# Designing a minibinder for a phasin domain-containing protein

The target is a phasin domain-containing protein from Alteromonadaceae.

Target sequence: MLDQVNEQLKESMKPVTELATLNMSILQALAEKQNALFSTLLSGGVSFAETVSKQKDVTSLAEAQKAYLEGLQATVTESAKETYTLVSGAQTKAGEMIKGLSEDMTAKMSAAAKAK

Starting minibinder: MSEELSEETKKEIIKRAYEVDKEFMERIMERFLRRAREGGGDGPDPFALAALKLPFHTARKVYRFFIAALEKS

Predicted starting complex, target first:
């Protein structure tokens, strides 16, 4: 009895489970990208701070600042491109899954109505 | 070792760093959003547009952390 209900719930919720799995994998991929970004930005920031603390002239400081800003911009732009591509692809896939779930539920409600 | 970058030079660096923070976040992010809207279909997914802001928010937080650390040093 309980096993049969569990099996029916599992089958009825399979598209929802697949959507949840997709969302979790996207969140994991986003977290990995944010962690990589964070690590790169920390490394750049530490290098910048170390350079600033060691420099005594404005020219060397300006060069360090320029290098830091250029690295920051390149890193963030690459990460934004990767993030957009990741989420855009995932949203297309999620949209297909949501449409399938909606169609499946509509079909089940239609079938139930016809059975009456 | 002179930890004394002059206080005035240090303040100038901090001031420029905060200006970059404002311009970096707004200018670069807006350029990226603009390309995202123009490069695909008629309306990129709102979630994808929101998500691409995450790197800029993360960069701003890390950047401000280091600016604050320099300010205190």
């Amino acid at each position: 009895m309980l096993d049969q209900v569990n099996e029916q719930l599992k089958e009825s919720m399979k598209p929802v489970t697949e959507l949840a799995t997709l969302n979790m994998s996207i969140l994991q991929a986003l977290a990995e990208k944010q962690n990589a970004l964070f690590s790169t930005l920390l490394s750049g920031g530490v290098s910048f701070a170390e350079t600033v603390s060691k420099q005594k002239d404005v020219t060397s400081l300006a060069e360090a600042q320029k290098a830091y800003l250029e690295g920051l911009q390149a890193t963030v732009t690459e990460s934004a491109k990767e993030t957009y591509t990741l989420v855009s692809g995932a949203q297309t896939k999620a949209g297909e899954m949501i449409k399938g779930l909606s169609e499946d539920m509509t079909a089940k409600m239609s079938a139930a109505a016809k059975a009456k | 070792m002179s930890e004394e970058l002059s206080e005035e030079t240090k303040k100038e660096i901090i001031k420029r760093a905060y200006e970059v923070d404002k311009e970096f976040m707004e200018r670069i992010m807006e350029r990226f959003l603009r390309r995202a809207r123009e490069g695909g279909g008629d309306g990129p997914d709102p979630f994808a547009l929101a998500a691409l802001k995450l790197p800029f928010h993360t960069a701003r937080k890390v950047y401000r952390f280091f600016i604050a650390a320099l300010e205190k040093s």

All structures and effects described here come from computation, not from experiment.

## A36K and F56I

Problem: Binder Ala36, in helix 1, rests against target Tyr84, while binder Phe56, in helix 2, covers target Val76 and Ala80. How does the variant with A36K and F56I compare with the starting design?

Solution: Predicted affinity decreases, and the binder cannot be placed reliably. Lysine may crowd the tyrosine, or isoleucine may cover less nonpolar surface than the ring. The start remains the running best.

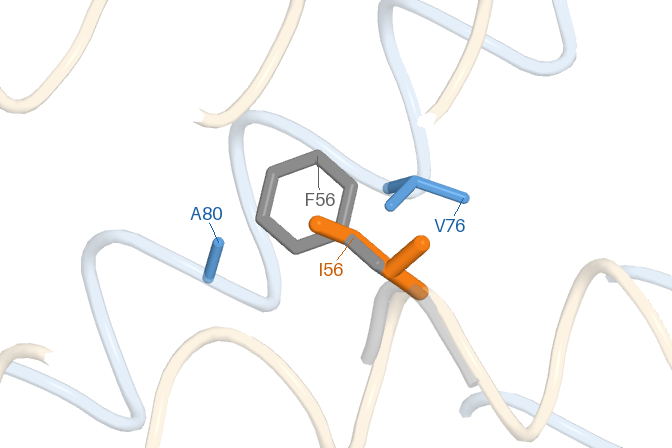
F56I beside Val76 and Ala80, with the old side chain gray, the new one orange and target residues blue. Here and below, any dashes link polar atoms that lie close in one sampled model; the description keeps to bonds found in a majority of the models.

## R16S and P55T

Problem: Arg16 in binder helix 1 grazes target Gln65, and Pro55 in helix 2 sits against target Ser79 and Ala80. What follows from R16S with P55T?

Solution: The pair is strongly disfavored by the calculation and leaves the binding geometry uncertain. Proline's compact ring may suit its small neighbors better than threonine, though losing the arginine could also matter.

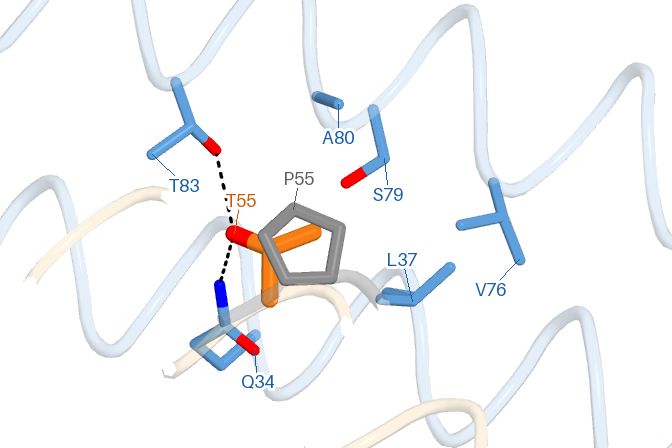
P55T near target Val76, Ser79, Ala80 and Thr83.

## I13D and T58N

Problem: Binder Ile13, in helix 1, contacts target Leu61. Binder Thr58, in helix 2, hydrogen-bonds to target Gln34 and touches Leu37. Do I13D and T58N help?

Solution: Predicted affinity decreases sharply, with no dependable model of the complex. Aspartate brings charge to a hydrophobic contact, and asparagine lacks threonine's methyl group, so either could be responsible.

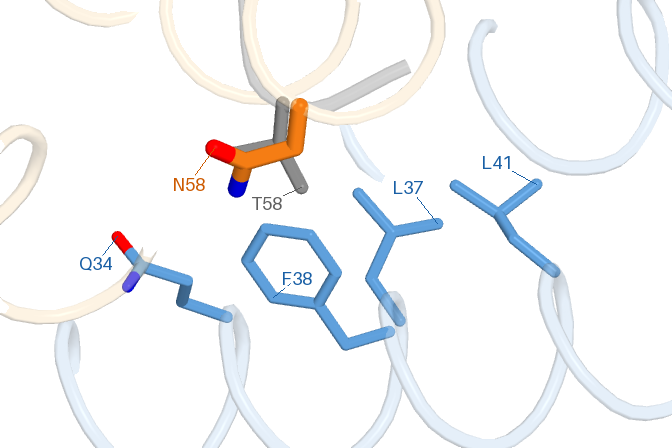
T58N near target Gln34, Leu37, Phe38 and Leu41.

## F32I

Problem: Phe32 in binder helix 1 spans target Thr77, Ala80 and Lys81. What does F32I do?

Solution: It is predicted to diminish binding, and the binder's placement becomes unclear. Isoleucine is also hydrophobic, so the ring's reach and flat shape are probably what count.

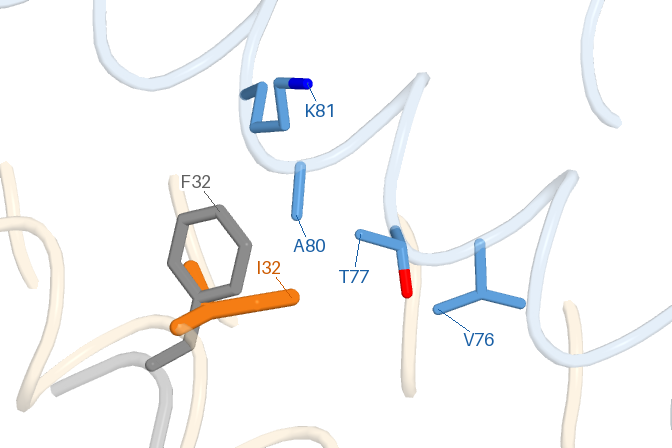
F32I beside target Thr77, Ala80 and Lys81.

## F47K and F66L

Problem: In binder helix 2, Phe47 leans on target Gln91, and Phe66 lies over target Leu42, Gly45 and Val46. How do F47K and F66L fare?

Solution: The calculation heavily disfavors them and settles on no clear arrangement. Glycine leaves a hollow on a helix surface, which a ring may fill better than leucine. The new lysine could share the blame.

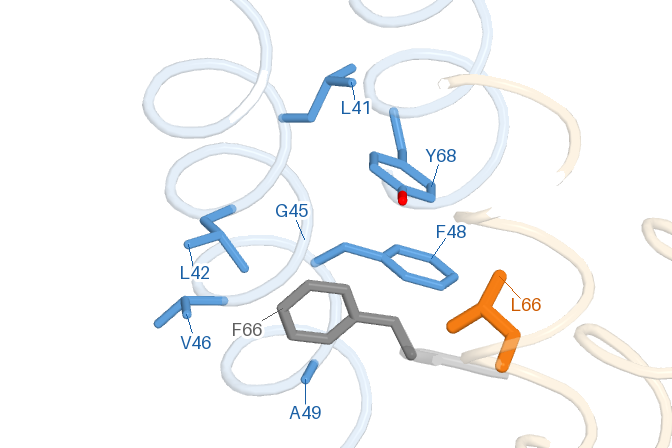
F66L overlaid on the earlier design's pose, near target Leu42, Gly45 and Val46.

## F47M and L54E

Problem: Binder Phe47 contacts target Gln91, while Leu54, also in helix 2, only brushes target Gln34. What is the effect of F47M with L54E?

Solution: Predicted affinity decreases, and the modelled complex is unreliable. Flexible methionine may be a poor substitute for the ring, or glutamate may be unwelcome at the edge of a largely nonpolar interface.

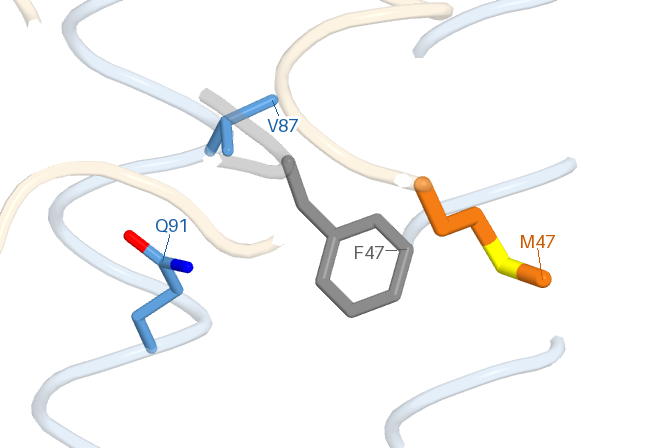
F47M near target Val87 and Gln91.

## L52F

Problem: Leu52 in binder helix 2 nestles against target Tyr84. Does L52F improve on that contact?

Solution: The mutation is disfavored by the calculation, which no longer positions the binder with confidence. Two aromatic rings can stack, but this space may have room only for leucine.

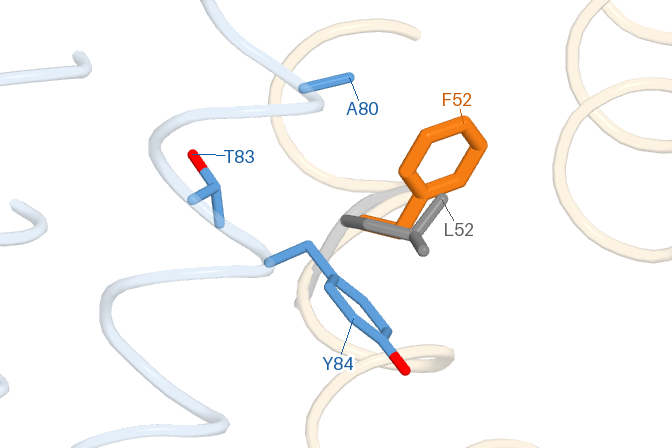
L52F near target Ala80, Thr83 and Tyr84.

## Y63F and L70F

Problem: In binder helix 2, Tyr63 meets target Tyr68, Leu69 and Leu72, and Leu70 meets target Phe48, Ala49 and Val52. What happens with Y63F and L70F?

Solution: Together they are predicted to diminish binding, and no trustworthy structure emerges. One mutation removes a hydroxyl and the other adds bulk. Crowding at binder position 70 is plausible but unproven.

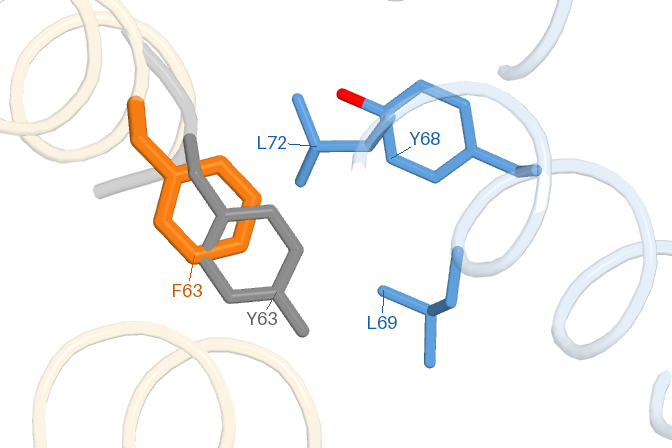
Y63F beside target Tyr68, Leu69 and Leu72.

## A51H

Problem: Ala51 in binder helix 2 touches target Val87. How does A51H change the prediction?

Solution: Predicted affinity decreases, with the binder's position left in doubt. The helices probably approach too closely here for a larger, polar ring.

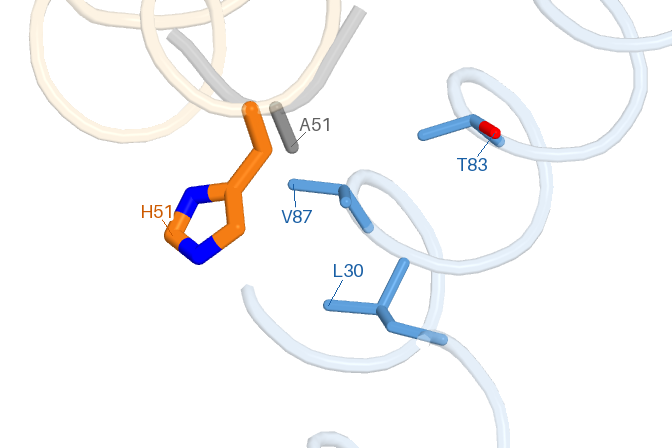
A51H near target Leu30, Thr83 and Val87.

## V20E and Y63L

Problem: Val20 in binder helix 1 touches target Leu69, as does binder Tyr63, which also reaches target Tyr68 and Leu72. What do V20E and Y63L do?

Solution: This variant is strongly disfavored by the calculation and yields no credible complex. Burying glutamate against leucine would be costly, although the lost ring cannot be ruled out as a cause.

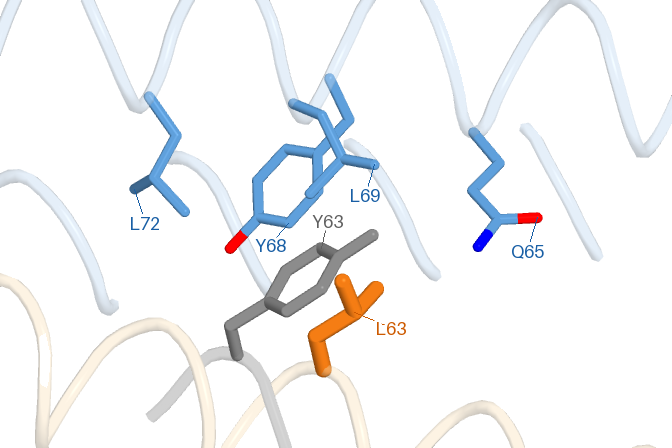
Y63L near target Tyr68, Leu69 and Leu72.

## F24V

Problem: Phe24 in binder helix 1 presses against target Gln73. What results from F24V?

Solution: The mutation is predicted to boost binding, and the variant becomes the running best. Val24 contacts target Leu69 instead. Along helix 1, binder Lys10 gains a hydrogen bond to the backbone of target Ser53, while binder Ile14 and Ala17 reach target Val52 and Phe48, respectively.

Binder Val20 and Tyr63 lose target Leu69, and binder Leu70 loses target Phe48. Such widespread changes suggest that removing the bulky ring lets helix 1 settle differently against the target.

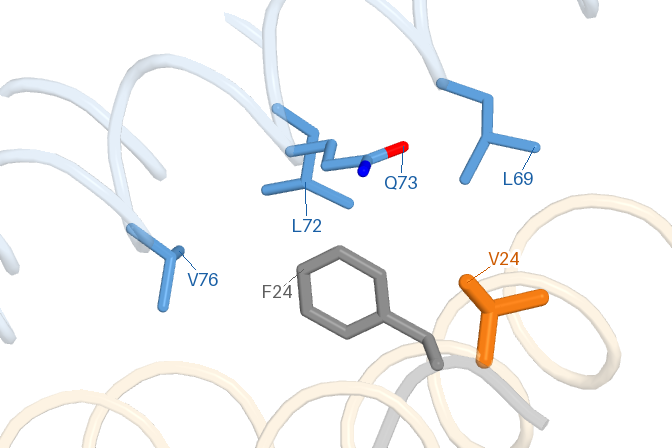
F24V near target Leu69, Leu72, Gln73 and Val76.

## E4A and Y18V

Problem: In the running best, binder loop residue Glu4 skims target Lys56. Tyr18 in helix 1 hydrogen-bonds to the backbone of target Gly45 and contacts target Phe48 and Tyr68. What comes of adding E4A and Y18V?

Solution: Predicted affinity decreases steeply, and the docking is uncertain. Valine probably cannot bridge the target's two aromatic rings. Losing a weak charge attraction at Glu4 might contribute too.

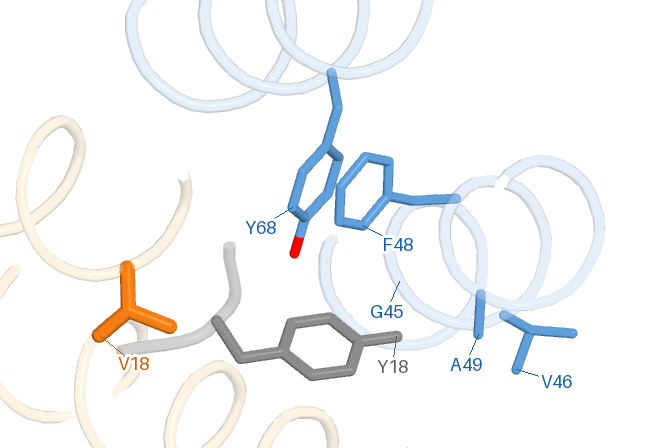
Y18V near target Gly45, Phe48 and Tyr68.

## F66A

Problem: Phe66 in binder helix 2 still covers target Leu42, Gly45 and Val46. What does F66A alone do?

Solution: It is predicted to diminish binding greatly, leaving no convincing arrangement of the chains. A methyl group likely leaves the hollow over target Gly45 empty. This fits the earlier loss with F66L and F47K, and here the position is isolated.

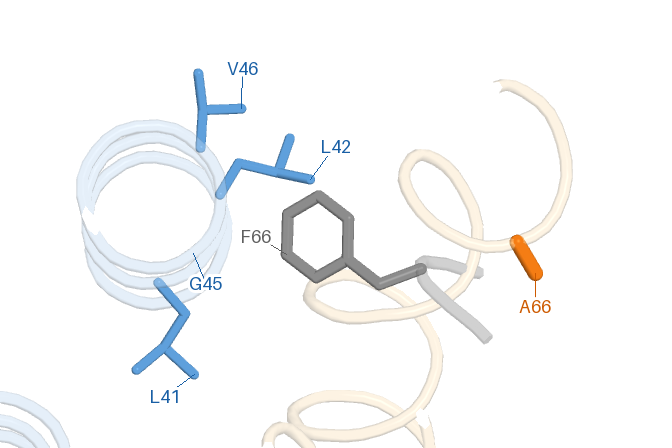
F66A overlaid on the earlier design's pose, near target Leu41, Leu42, Gly45 and Val46.

## I14L and D21A

Problem: In binder helix 1, Ile14 contacts target Ala49 and Val52, and Asp21 lies against target Tyr68 and Leu69. How do I14L and D21A fare?

Solution: Predicted affinity increases, so both join F24V in the running best. Leu14 keeps the old partners and adds target Phe48, while Ala21 only grazes target Leu69 and Leu72. Binder Lys10 now touches target Val52, but binder Ile13 and Val24 lose target Leu61 and Leu69, respectively.

The gain may come from leucine's fit, from removing a charge beside nonpolar side chains, or from both. Both new residues also suit a helix better.

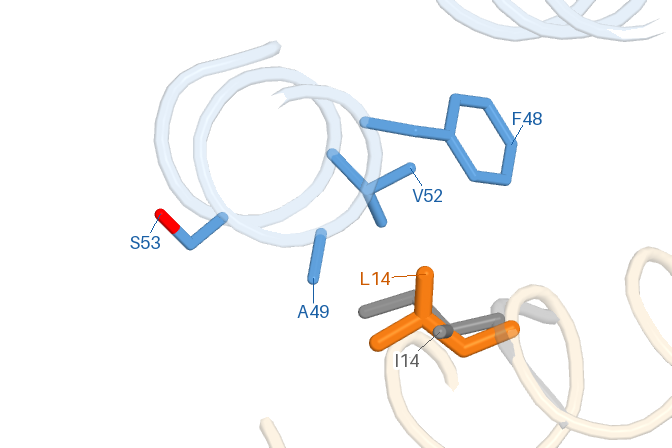
I14L beside target Phe48, Ala49 and Val52.

## Y18F and Y63F

Problem: Binder Tyr18 retains its hydrogen bond to the backbone of target Gly45 and its contacts with target Phe48 and Tyr68. Binder Tyr63 now rests on target Leu72. What if Y18F and Y63F remove both hydroxyls?

Solution: The pair is favored by the calculation and is carried forward. Phe18 gives up the hydrogen bond but fits against target Gly45, Phe48 and Tyr68, and Phe63 keeps target Leu72. Burying a hydroxyl may cost more here than it repays, though neither mutation can be credited alone.

Y63F was disfavored alongside L70F, which casts suspicion on L70F, but the surrounding design has changed since then.

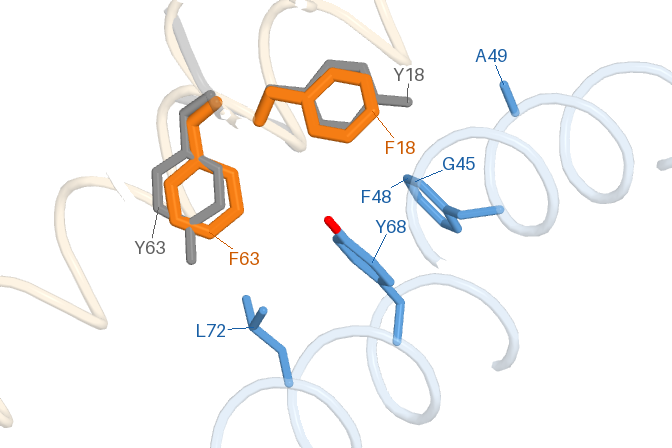
Y18F and Y63F with target Gly45, Phe48, Tyr68 and Leu72.

## A48G and F63L

Problem: In binder helix 2, Ala48 touches target Tyr84 and Phe63 touches target Leu72. What is the effect of A48G with F63L?

Solution: Predicted affinity is about unchanged, and the running best stays. Leu63 keeps target Leu72, Gly48 only brushes target Tyr84, Val87 and Gln91, and binder Asp45 loses target Gln91. Position 63 seems not to need a ring in this design, which hints that V20E drove the earlier loss with Y63L.

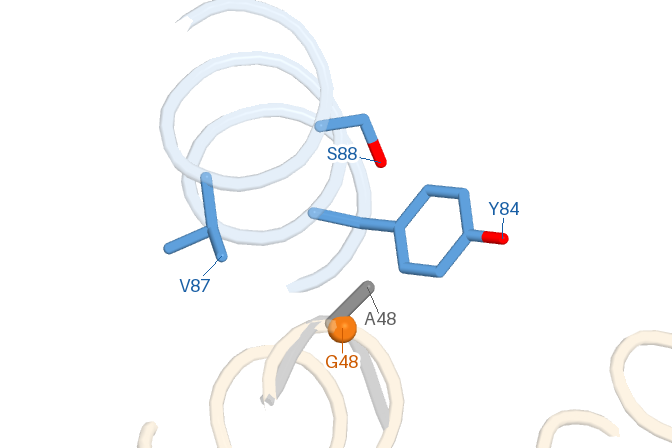
A48G near target Tyr84, Val87 and Ser88.

## D45L and F56H

Problem: Asp45, in the loop between the binder's helices, contacts target Gln91, and binder Phe56 covers target Val76 and Ala80. How do D45L and F56H compare with the running best?

Solution: They are strongly disfavored by the calculation, and the binding mode is unresolved. Histidine puts a polar ring on a nonpolar patch, while leucine cannot make the hydrogen bonds by which aspartate often steadies the start of a helix. Either might explain the loss.

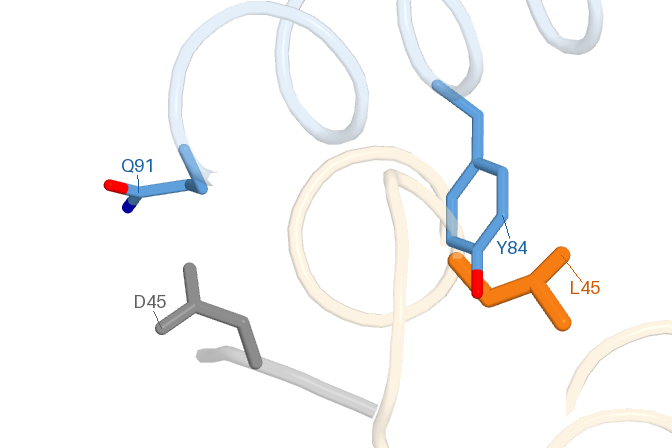
D45L overlaid on the earlier design's pose, near target Tyr84 and Gln91.

## What the target wants from a binder

The best design carries I14L, Y18F, D21A, F24V and Y63F. Its predicted affinity is far higher than that of the start, and its interface is modelled with confidence.

Final minibinder: MSEELSEETKKEILKRAFEVAKEVMERIMERFLRRAREGGGDGPDPFALAALKLPFHTARKVFRFFIAALEKS

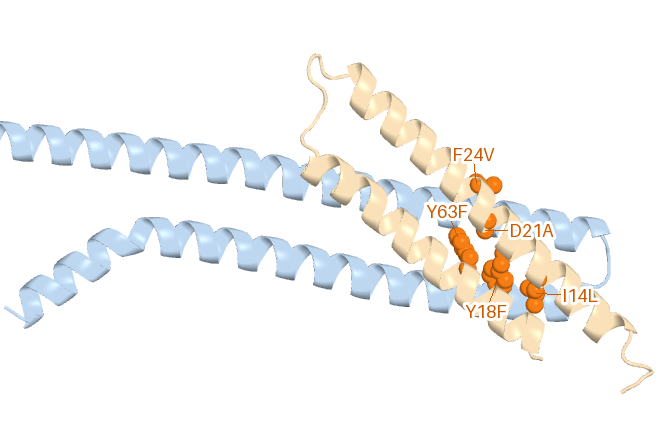
The whole final complex, with the target pale blue, the binder pale orange and side chains that differ from the start as orange spheres.

The predictions favor hydrophobic side chains matched in size to the target's helical surface. Single mutations support phenylalanine at binder position 66, over target Leu42, Gly45 and Val46, and at 32, over target Thr77, Ala80 and Lys81. They also support a small residue at binder position 51, facing target Thr83 and Val87, leucine at 52, beside target Tyr84, and valine over phenylalanine at 24.

Paired mutations give less certain support to binder Leu14 and Phe18 around target Phe48, binder Phe56 on target Val76 and Ala80, and an uncharged residue at binder position 21. Binder position 63, facing target Leu72, appears to accept phenylalanine or leucine. Hydrogen bonds supplement this packing, from binder Lys10 to the backbone of target Ser53, binder Thr58 to target Gln34, and the backbone of binder Ala51 to target Thr83.

The calculations argue against shrinking the rings at binder positions 32 and 66, and probably 18 and 56, against adding bulk at 51 or 52, and, more tentatively, against placing charge beside the target's leucines.